# Substitutions in a minibinder against an Aquicella DUF2007 domain-containing protein

Target, the DUF2007 domain-containing protein from Aquicella (possibly one domain of it): MEKIFSSQDITLVSFYQAMLEDNGIASIIKNYYLSGGVGDLPANACVPELWVLDDNQAQAARELLRGKTGAPWQCDCGEQMAAQFSQCWKCGRVREK

Starting minibinder: QINILDFAKKLIRAAKKNKDKPRKELERIIIKLVRELIKILKKAGEISPAMVELLRKFGELAFDFYAPDADDNN

Here is the predicted structure of the unmutated complex.
């Protein structure tokens, strides 16, 4: 098995796992419990890790998680939106051309 | 009281169910779900800046992962 992602935010790691499983890529989370809100532990000691069970699927898994790129835009309300959205999710205003 | 992982799964299912729809329609569905959850968390007093950022990230990933390409033609 091969590690493809890690984050201090267990919920983000779990979200990525759900995406992989939904696309037929089996995965596990290591260090799941150790980072789940324990106060004084060093942040870099045990970070939740997402592992793909089949090494042959690891690159495909990384490609699935990479997402799209593009310049973010800022709505008049001050909300910064990712490039893939045309509508502000705070105020509902449509992106101006 | 509110399970963020259940919301994440709901968001993924909604994006997958609607992946054959026009890109703008999928965008509206995702934005609506994220906004509704943020509103619920604010009413429950369970919202923080980190939580808002996480929910926005979930919306971005689900949309980006399932949305059809925006490139129609030039």

All structures and binding outcomes described here were predicted computationally, and none was measured in an experiment.

## Trial 1: p.Leu61Val and p.Phe65Val

Two residues in the binder's third helix became valine. Leu61 had rested against target Phe15 and Tyr16, and Phe65 against target Met19 and Leu64. Predicted binding was stronger than for the starting design, and this variant became the parent for the next trial.

Both valines kept those partners, and binder Tyr66 gained contact with target Met19. Smaller hydrophobic side chains may have let the helices fit together better, although neither substitution was tested alone.

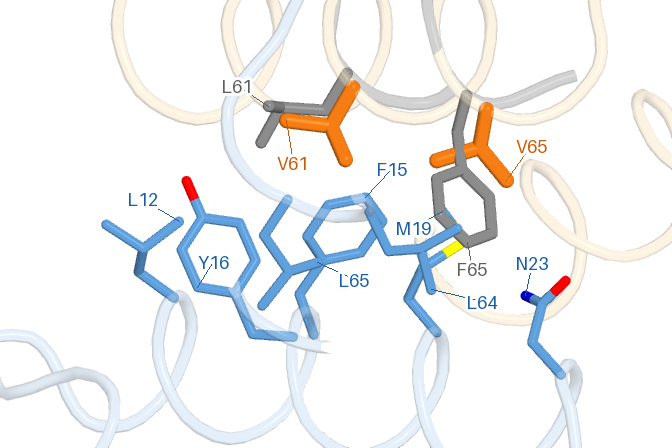
Binder p.Leu61Val and p.Phe65Val, with old side chains in gray, new ones in orange, and target residues including Phe15, Tyr16, Met19 and Leu64 in blue. In every panel, a dashed line is a polar contact in that particular model; the text follows the consensus of the predictions, so the two can differ.

## Trial 2: p.Ile31Phe

Phenylalanine replaced Ile31, which lay in the binder's second helix against target Phe85, Gln87 and Trp89. The predicted effect was positive, and the substitution was carried forward.

The ring kept these contacts and also reached target Met81 and Cys88, while binder Arg56 gained a hydrogen bond to the backbone of target Gln80. The broader aromatic side chain probably filled this largely hydrophobic patch more completely.

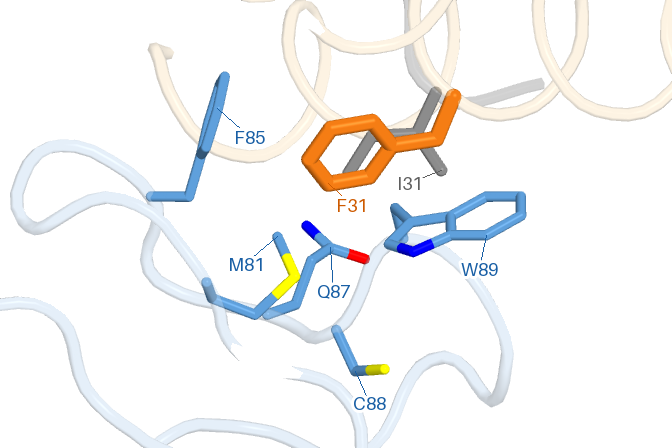
Binder p.Ile31Phe among target Met81, Phe85, Gln87, Cys88 and Trp89.

## Trial 3: p.Phe58Ser

Binder Phe58, in the third helix, covered target Thr11, Leu12 and Phe15 and was changed to serine. Predicted binding was much weaker, so the parent was kept.

Serine reached only target Phe15, and several contacts with the target's loop around Trp89 were lost, though binder Val34 gained one. A small polar side chain probably left the hydrophobic face of the target helix poorly covered.

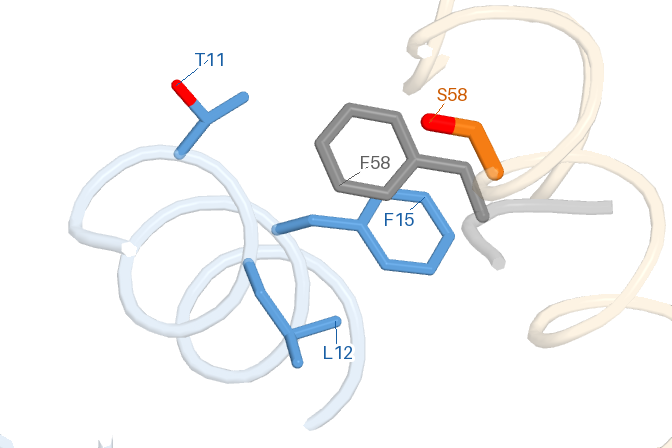
Binder p.Phe58Ser beside target Thr11, Leu12 and Phe15.

## Trial 4: p.Leu54Val

One turn earlier, binder Leu54 touched target Asp9, Thr11 and Leu12. Substituting valine had a negative predicted effect and was not retained. Only the contact with target Thr11 survived, suggesting that this position needed the reach of leucine as well as its hydrophobicity.

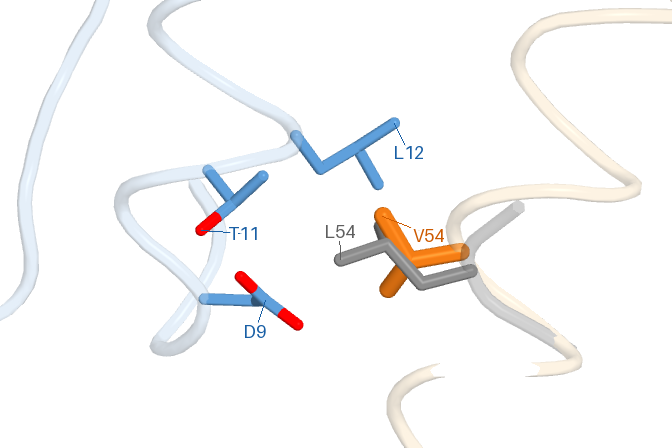
Binder p.Leu54Val with target Asp9, Thr11 and Leu12.

## Trial 5: p.Phe63Ile

Isoleucine replaced binder Phe63, a third-helix residue lying against target Gln84 and Phe85. Predicted binding was weaker, and the parent stayed.

Isoleucine held target Phe85 but lost Gln84, and neighboring binder Asp64 lost its packing and backbone hydrogen bond with target Lys68. New contacts elsewhere with target Trp89 and Lys90 apparently did not compensate. The flat ring may have helped seat this end of the helix.

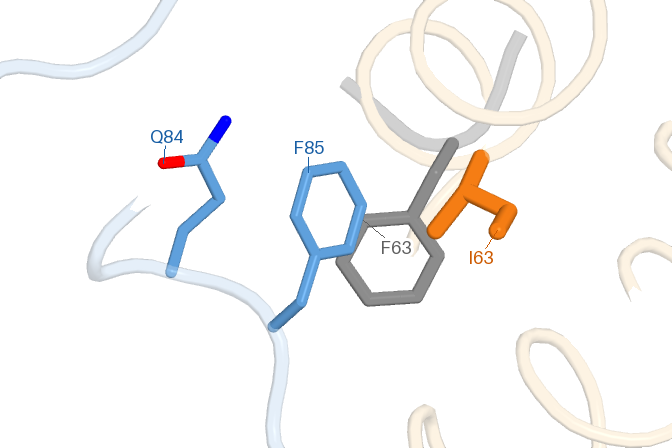
Binder p.Phe63Ile next to target Gln84 and Phe85.

## Trial 6: p.Ile38Tyr

Binder Ile38, in the second helix, contacted target Trp89 and was changed to tyrosine. The predicted effect was negative, and isoleucine was kept.

Tyrosine touched both target Trp89 and Lys90. However, binder Phe58 lost target Thr11 and Leu12, and the backbone of binder Lys24 lost its hydrogen bond to target Gln87. The added bulk may have shifted the binder, gaining local contact at the expense of other sites.

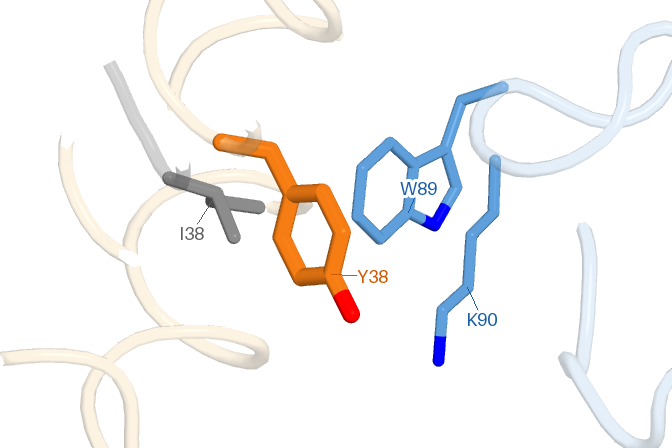
Binder p.Ile38Tyr beside target Trp89 and Lys90.

## Trial 7: p.Ile12Phe

In the binder's first helix, Ile12 sat among target Phe15, Ala18, Met19 and Asp22. With phenylalanine there, predicted binding was far weaker, and the variant was dropped.

The ring lost contact with target Asp22, and binder Tyr66 came away from target Met19. This site probably lacked room for an aromatic ring, unlike binder position 31, where the same exchange had helped.

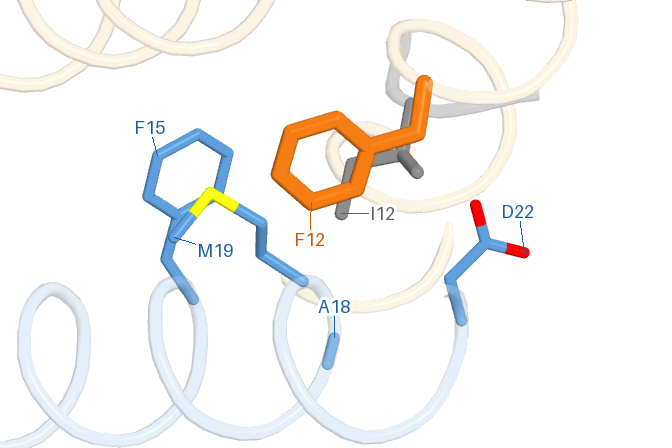
Binder p.Ile12Phe among target Phe15, Ala18, Met19 and Asp22.

## Trial 8: p.Arg56Tyr

Tyrosine replaced Arg56 in the binder's third helix. The arginine had formed a salt bridge with target Glu79, hydrogen-bonded to the backbone of target Gln80 and leaned on target Trp89. The predicted effect was strongly negative, leaving the parent in place.

Tyrosine preserved only the Trp89 contact, and the bond from binder Lys24 to target Gln87 also disappeared. Packing alone seemed unable to replace arginine's charge and hydrogen bonding.

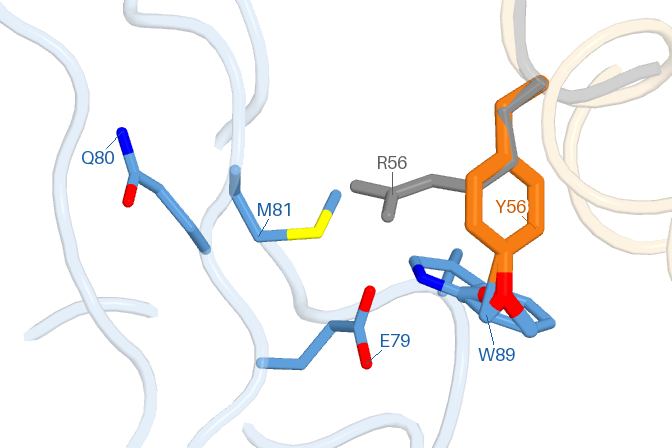
Binder p.Arg56Tyr with target Glu79, Gln80, Met81 and Trp89.

## Trial 9: p.Lys9Trp

Binder Lys9, in the first helix, only grazed target Ala18 and was exchanged for tryptophan. Predicted binding became much weaker, so lysine stayed. Tryptophan settled against target Ala18, and binder Lys16 gained packing with target Asp22. These added contacts did not explain the result.

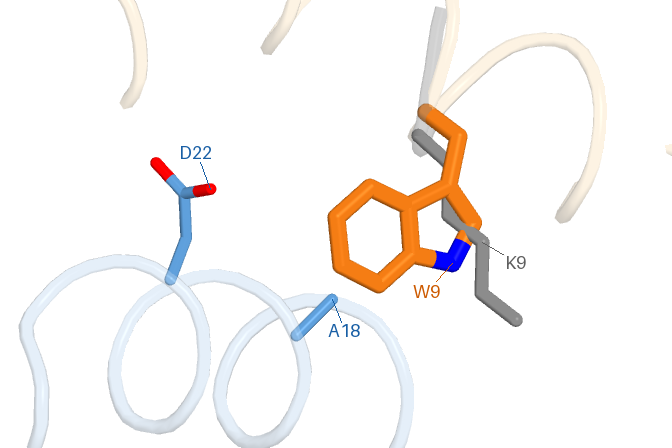
Binder p.Lys9Trp near target Ala18 and Asp22.

## Trial 10: p.Tyr66Trp

Tyr66, in the binder's third helix, rested on target Met19 and hydrogen-bonded to target Asp22 and Asn23. Changing it to tryptophan had a large negative predicted effect, and the parent was retained.

Tryptophan merely lay against target Asn23, without either hydrogen bond. Tyrosine likely suited this boundary between nonpolar and polar surface because it offered both a ring and a well-placed hydroxyl.

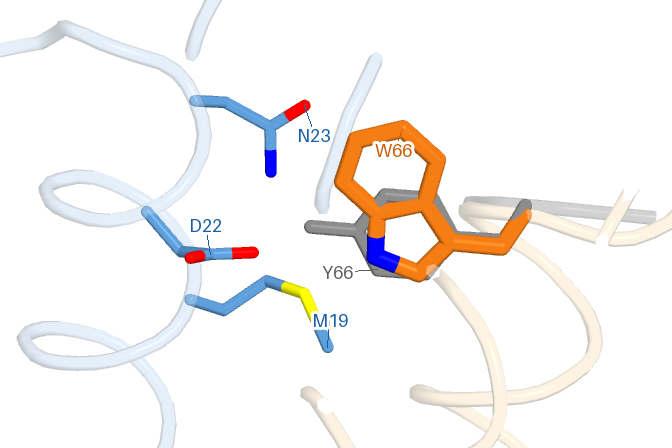
Binder p.Tyr66Trp beside target Met19, Asp22 and Asn23.

## Trial 11: p.Glu27Pro and p.Glu60Met

Binder Glu27 in the second helix became proline, and Glu60 in the third became methionine. Glu27 had lain along target Phe85, Ser86 and Gln87, hydrogen-bonding to the Ser86 side chain and the backbone of Ser86 and Gln87. Glu60 had touched target Ala82 and Phe85. Predicted binding was far weaker, and neither substitution was kept.

The variant could not be placed reliably on the target. Proline cannot reproduce glutamate's hydrogen bonds and may have distorted the helix, but its contribution could not be separated from methionine's.

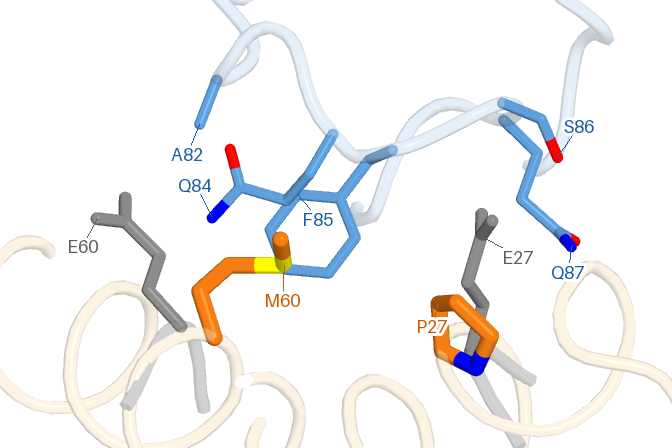
Binder p.Glu27Pro and p.Glu60Met laid onto the parent's pose, with target Ala82 and Gln84 through Gln87.

## Trial 12: p.Glu27Lys

Binder Glu27, the hydrogen-bonding partner of target Ser86 and Gln87, was next changed alone, to lysine. The predicted effect was strongly negative, and glutamate stayed.

No dependable bound arrangement emerged. A carboxylate can accept hydrogen bonds from a loop's backbone amides, whereas the side chains of lysine and proline cannot, so both variants plausibly lost an important anchor.

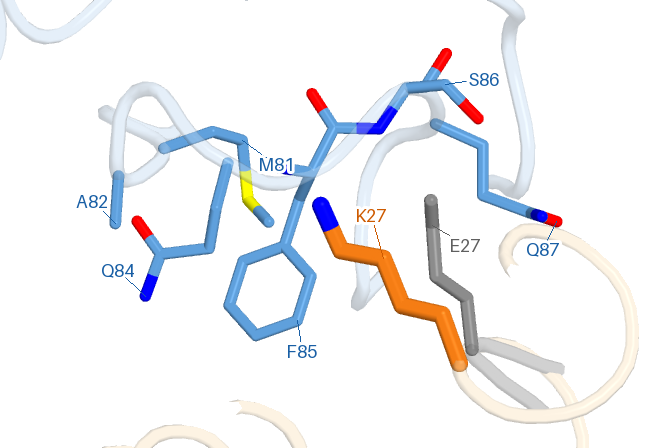
Binder p.Glu27Lys overlaid on the parent's pose, near target residues including Phe85, Ser86 and Gln87.

## Trial 13: p.Ala62Pro

Proline replaced Ala62, which sat within the binder's third helix in marginal contact with target Phe15 and Met19. Predicted binding was much weaker, and the substitution was discarded.

The binder's placement was too uncertain to assign contacts. Proline lacks the backbone amide hydrogen that a helix relies on, so it probably disturbed a segment carrying much of the interface.

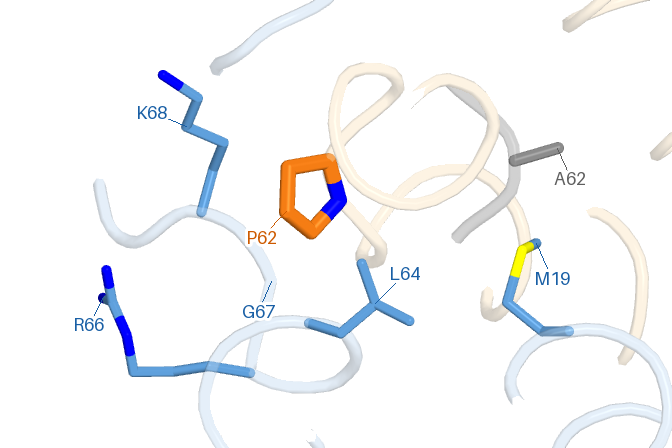
Binder p.Ala62Pro superimposed on the parent's pose, with target Met19, Leu64, Arg66, Gly67 and Lys68.

## Trial 14: p.Lys24Glu and p.Glu60Lys

Two binder charges were reversed. Lys24, in the second helix, had bonded through its backbone to target Gln87, while Glu60 had contacted target Ala82 and Phe85. The pair had a large negative predicted effect and was not adopted.

Glu24 only brushed target Ser86, and Lys60 lay against target Phe85 and Trp89. Binder Phe31, Ile38 and Arg56 lost their links to target Cys88, Trp89 and Gln80, respectively. The new charges may have unsettled the fit along this loop, but either substitution could have been responsible.

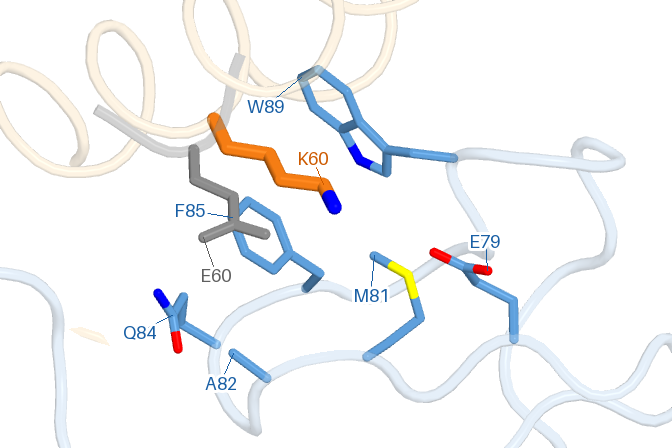
Binder p.Glu60Lys with target residues including Ala82, Phe85 and Trp89.

## Trial 15: p.Ala8Gly

Binder Ala8, a first-helix residue resting on target Phe15, became glycine. Predicted binding was stronger, and this variant became the new parent.

Glycine made only faint contact with target Phe15, so the contacts offered no clear explanation. Glycine usually destabilizes helices, but removing the methyl group may have given the target's ring more room.

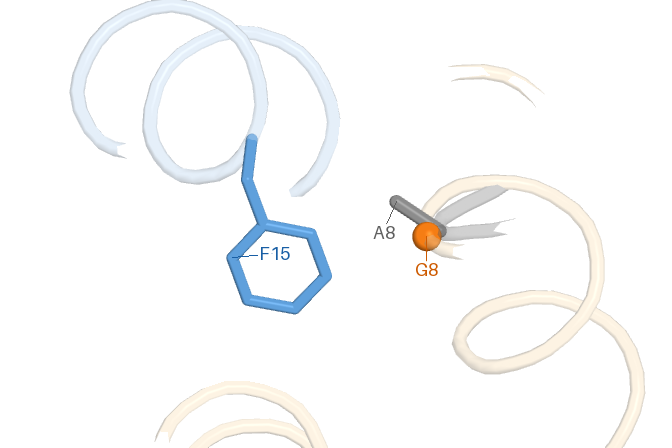
Binder p.Ala8Gly facing target Phe15.

## Trial 16: p.Val34Met

Methionine replaced binder Val34, which just reached target Trp89 from the second helix. Predicted binding was essentially unchanged, and the parent was kept. Methionine made fuller contact with Trp89, and binder Glu60 gained contact with target Ala82, but this extra packing apparently brought no net benefit.

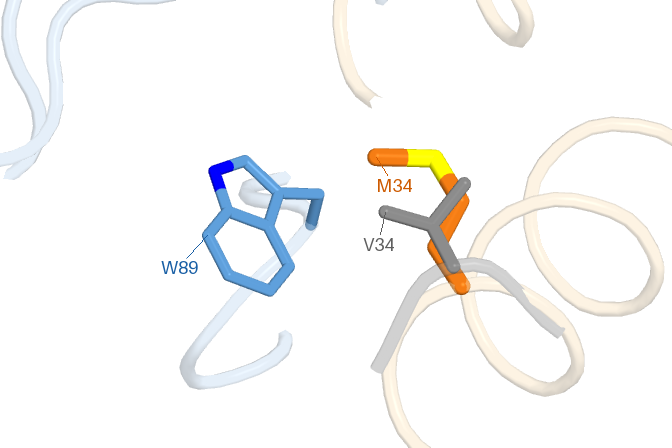
Binder p.Val34Met beside target Trp89.

## Trial 17: p.Lys39Asp and p.Ala62Thr

Binder Lys39, a second-helix residue with no consistent target partner, became aspartate, and binder Ala62, lightly touching target Met19, became threonine. The predicted effect was negative, so both were dropped.

Asp39 likewise found no lasting partner, and Thr62 only skimmed target Phe15 and Met19. The contacts did not reveal which substitution mattered.

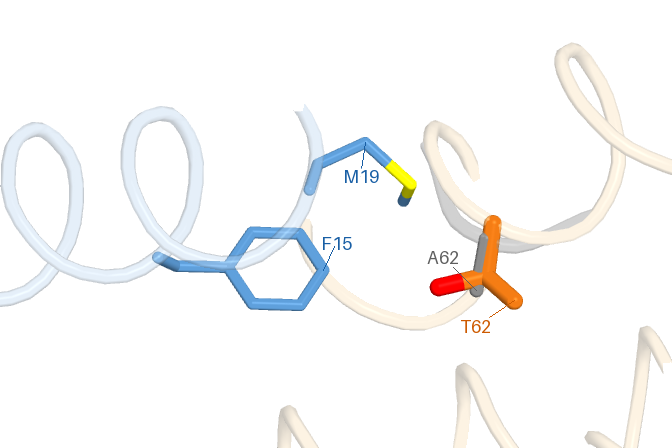
Binder p.Ala62Thr in the double variant, with target Phe15 and Met19.

## Trial 18: p.Ala62Thr

Binder Ala62, at the edge of target Met19, was then changed to threonine alone. Predicted binding was weaker than the parent's, and alanine was retained.

Threonine again made only glancing contact with target Phe15 and Met19, and it was unfavorable even without p.Lys39Asp. Both threonine and proline suit helices less well than alanine does, suggesting that this position mainly supported the binder's own structure.

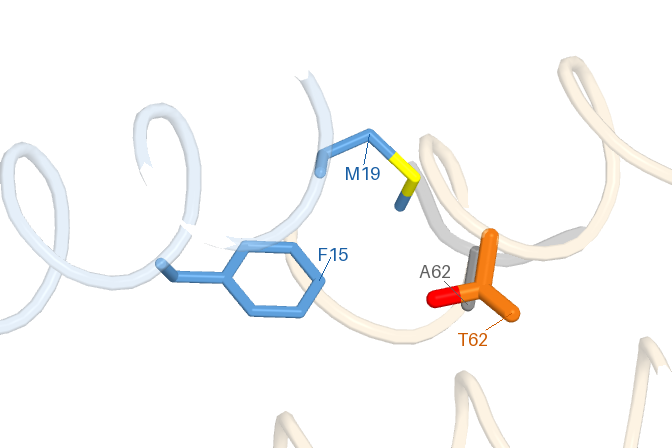
Binder p.Ala62Thr alone, with target Phe15 and Met19.

## Trial 19: p.Asp20His

Histidine replaced Asp20, in a binder loop without persistent target contact. The predicted effect was about neutral, and the parent stayed. Histidine did not engage the target either, which probably explained the tolerance.

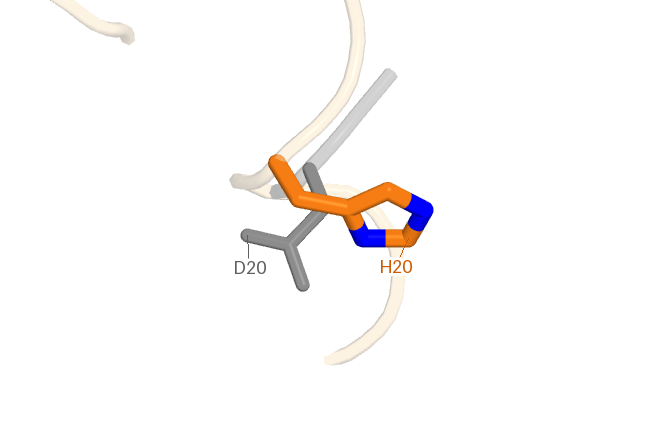
Binder p.Asp20His, with no target residue close enough to be drawn.

## Final design: p.Ala8Gly, p.Ile31Phe, p.Leu61Val and p.Phe65Val

The best design was the parent established in trial 15. Its predicted binding was much stronger than that of the starting design, and its interface was modelled with confidence.

Final sequence: QINILDFGKKLIRAAKKNKDKPRKELERIIFKLVRELIKILKKAGEISPAMVELLRKFGEVAFDVYAPDADDNN

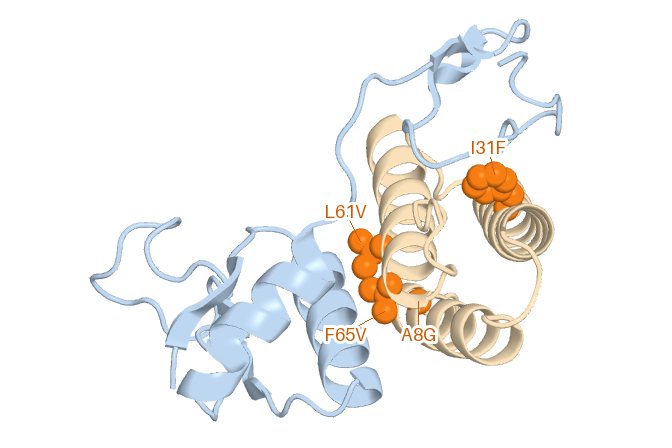
The whole final complex, with the target in pale blue, the binder in pale orange and the side chains that differ from the start as orange spheres.

The predictions favored a binder that covered two target surfaces. Along the target helix bearing Phe15 and Met19, they favored hydrophobic side chains of closely matched size: isoleucine at binder position 12, the reach of leucine at 54, a ring at 58, compact valines at 61 and 65 (tested only together), and glycine at 8. At the polar edge, they preferred binder Tyr66, hydrogen-bonded to target Asp22 and Asn23.

Along the target stretch from Glu79 to Trp89, the predictions favored aromatic rings at binder positions 31 and 63 and isoleucine at 38. They also favored two charged binder anchors: Glu27, accepting hydrogen bonds from target Ser86 and Gln87, and Arg56, pairing with target Glu79.

The predictions argued against replacing those anchors, shrinking binder residues 54, 58 or 63, placing larger aromatics at 9, 12, 38 or 66, reversing the charges at 24 and 60 together, and putting poor helix formers at 62. Added contact alone did not ensure stronger predicted binding, which was best served by side chains that fitted their sites and preserved the surrounding hydrogen bonds.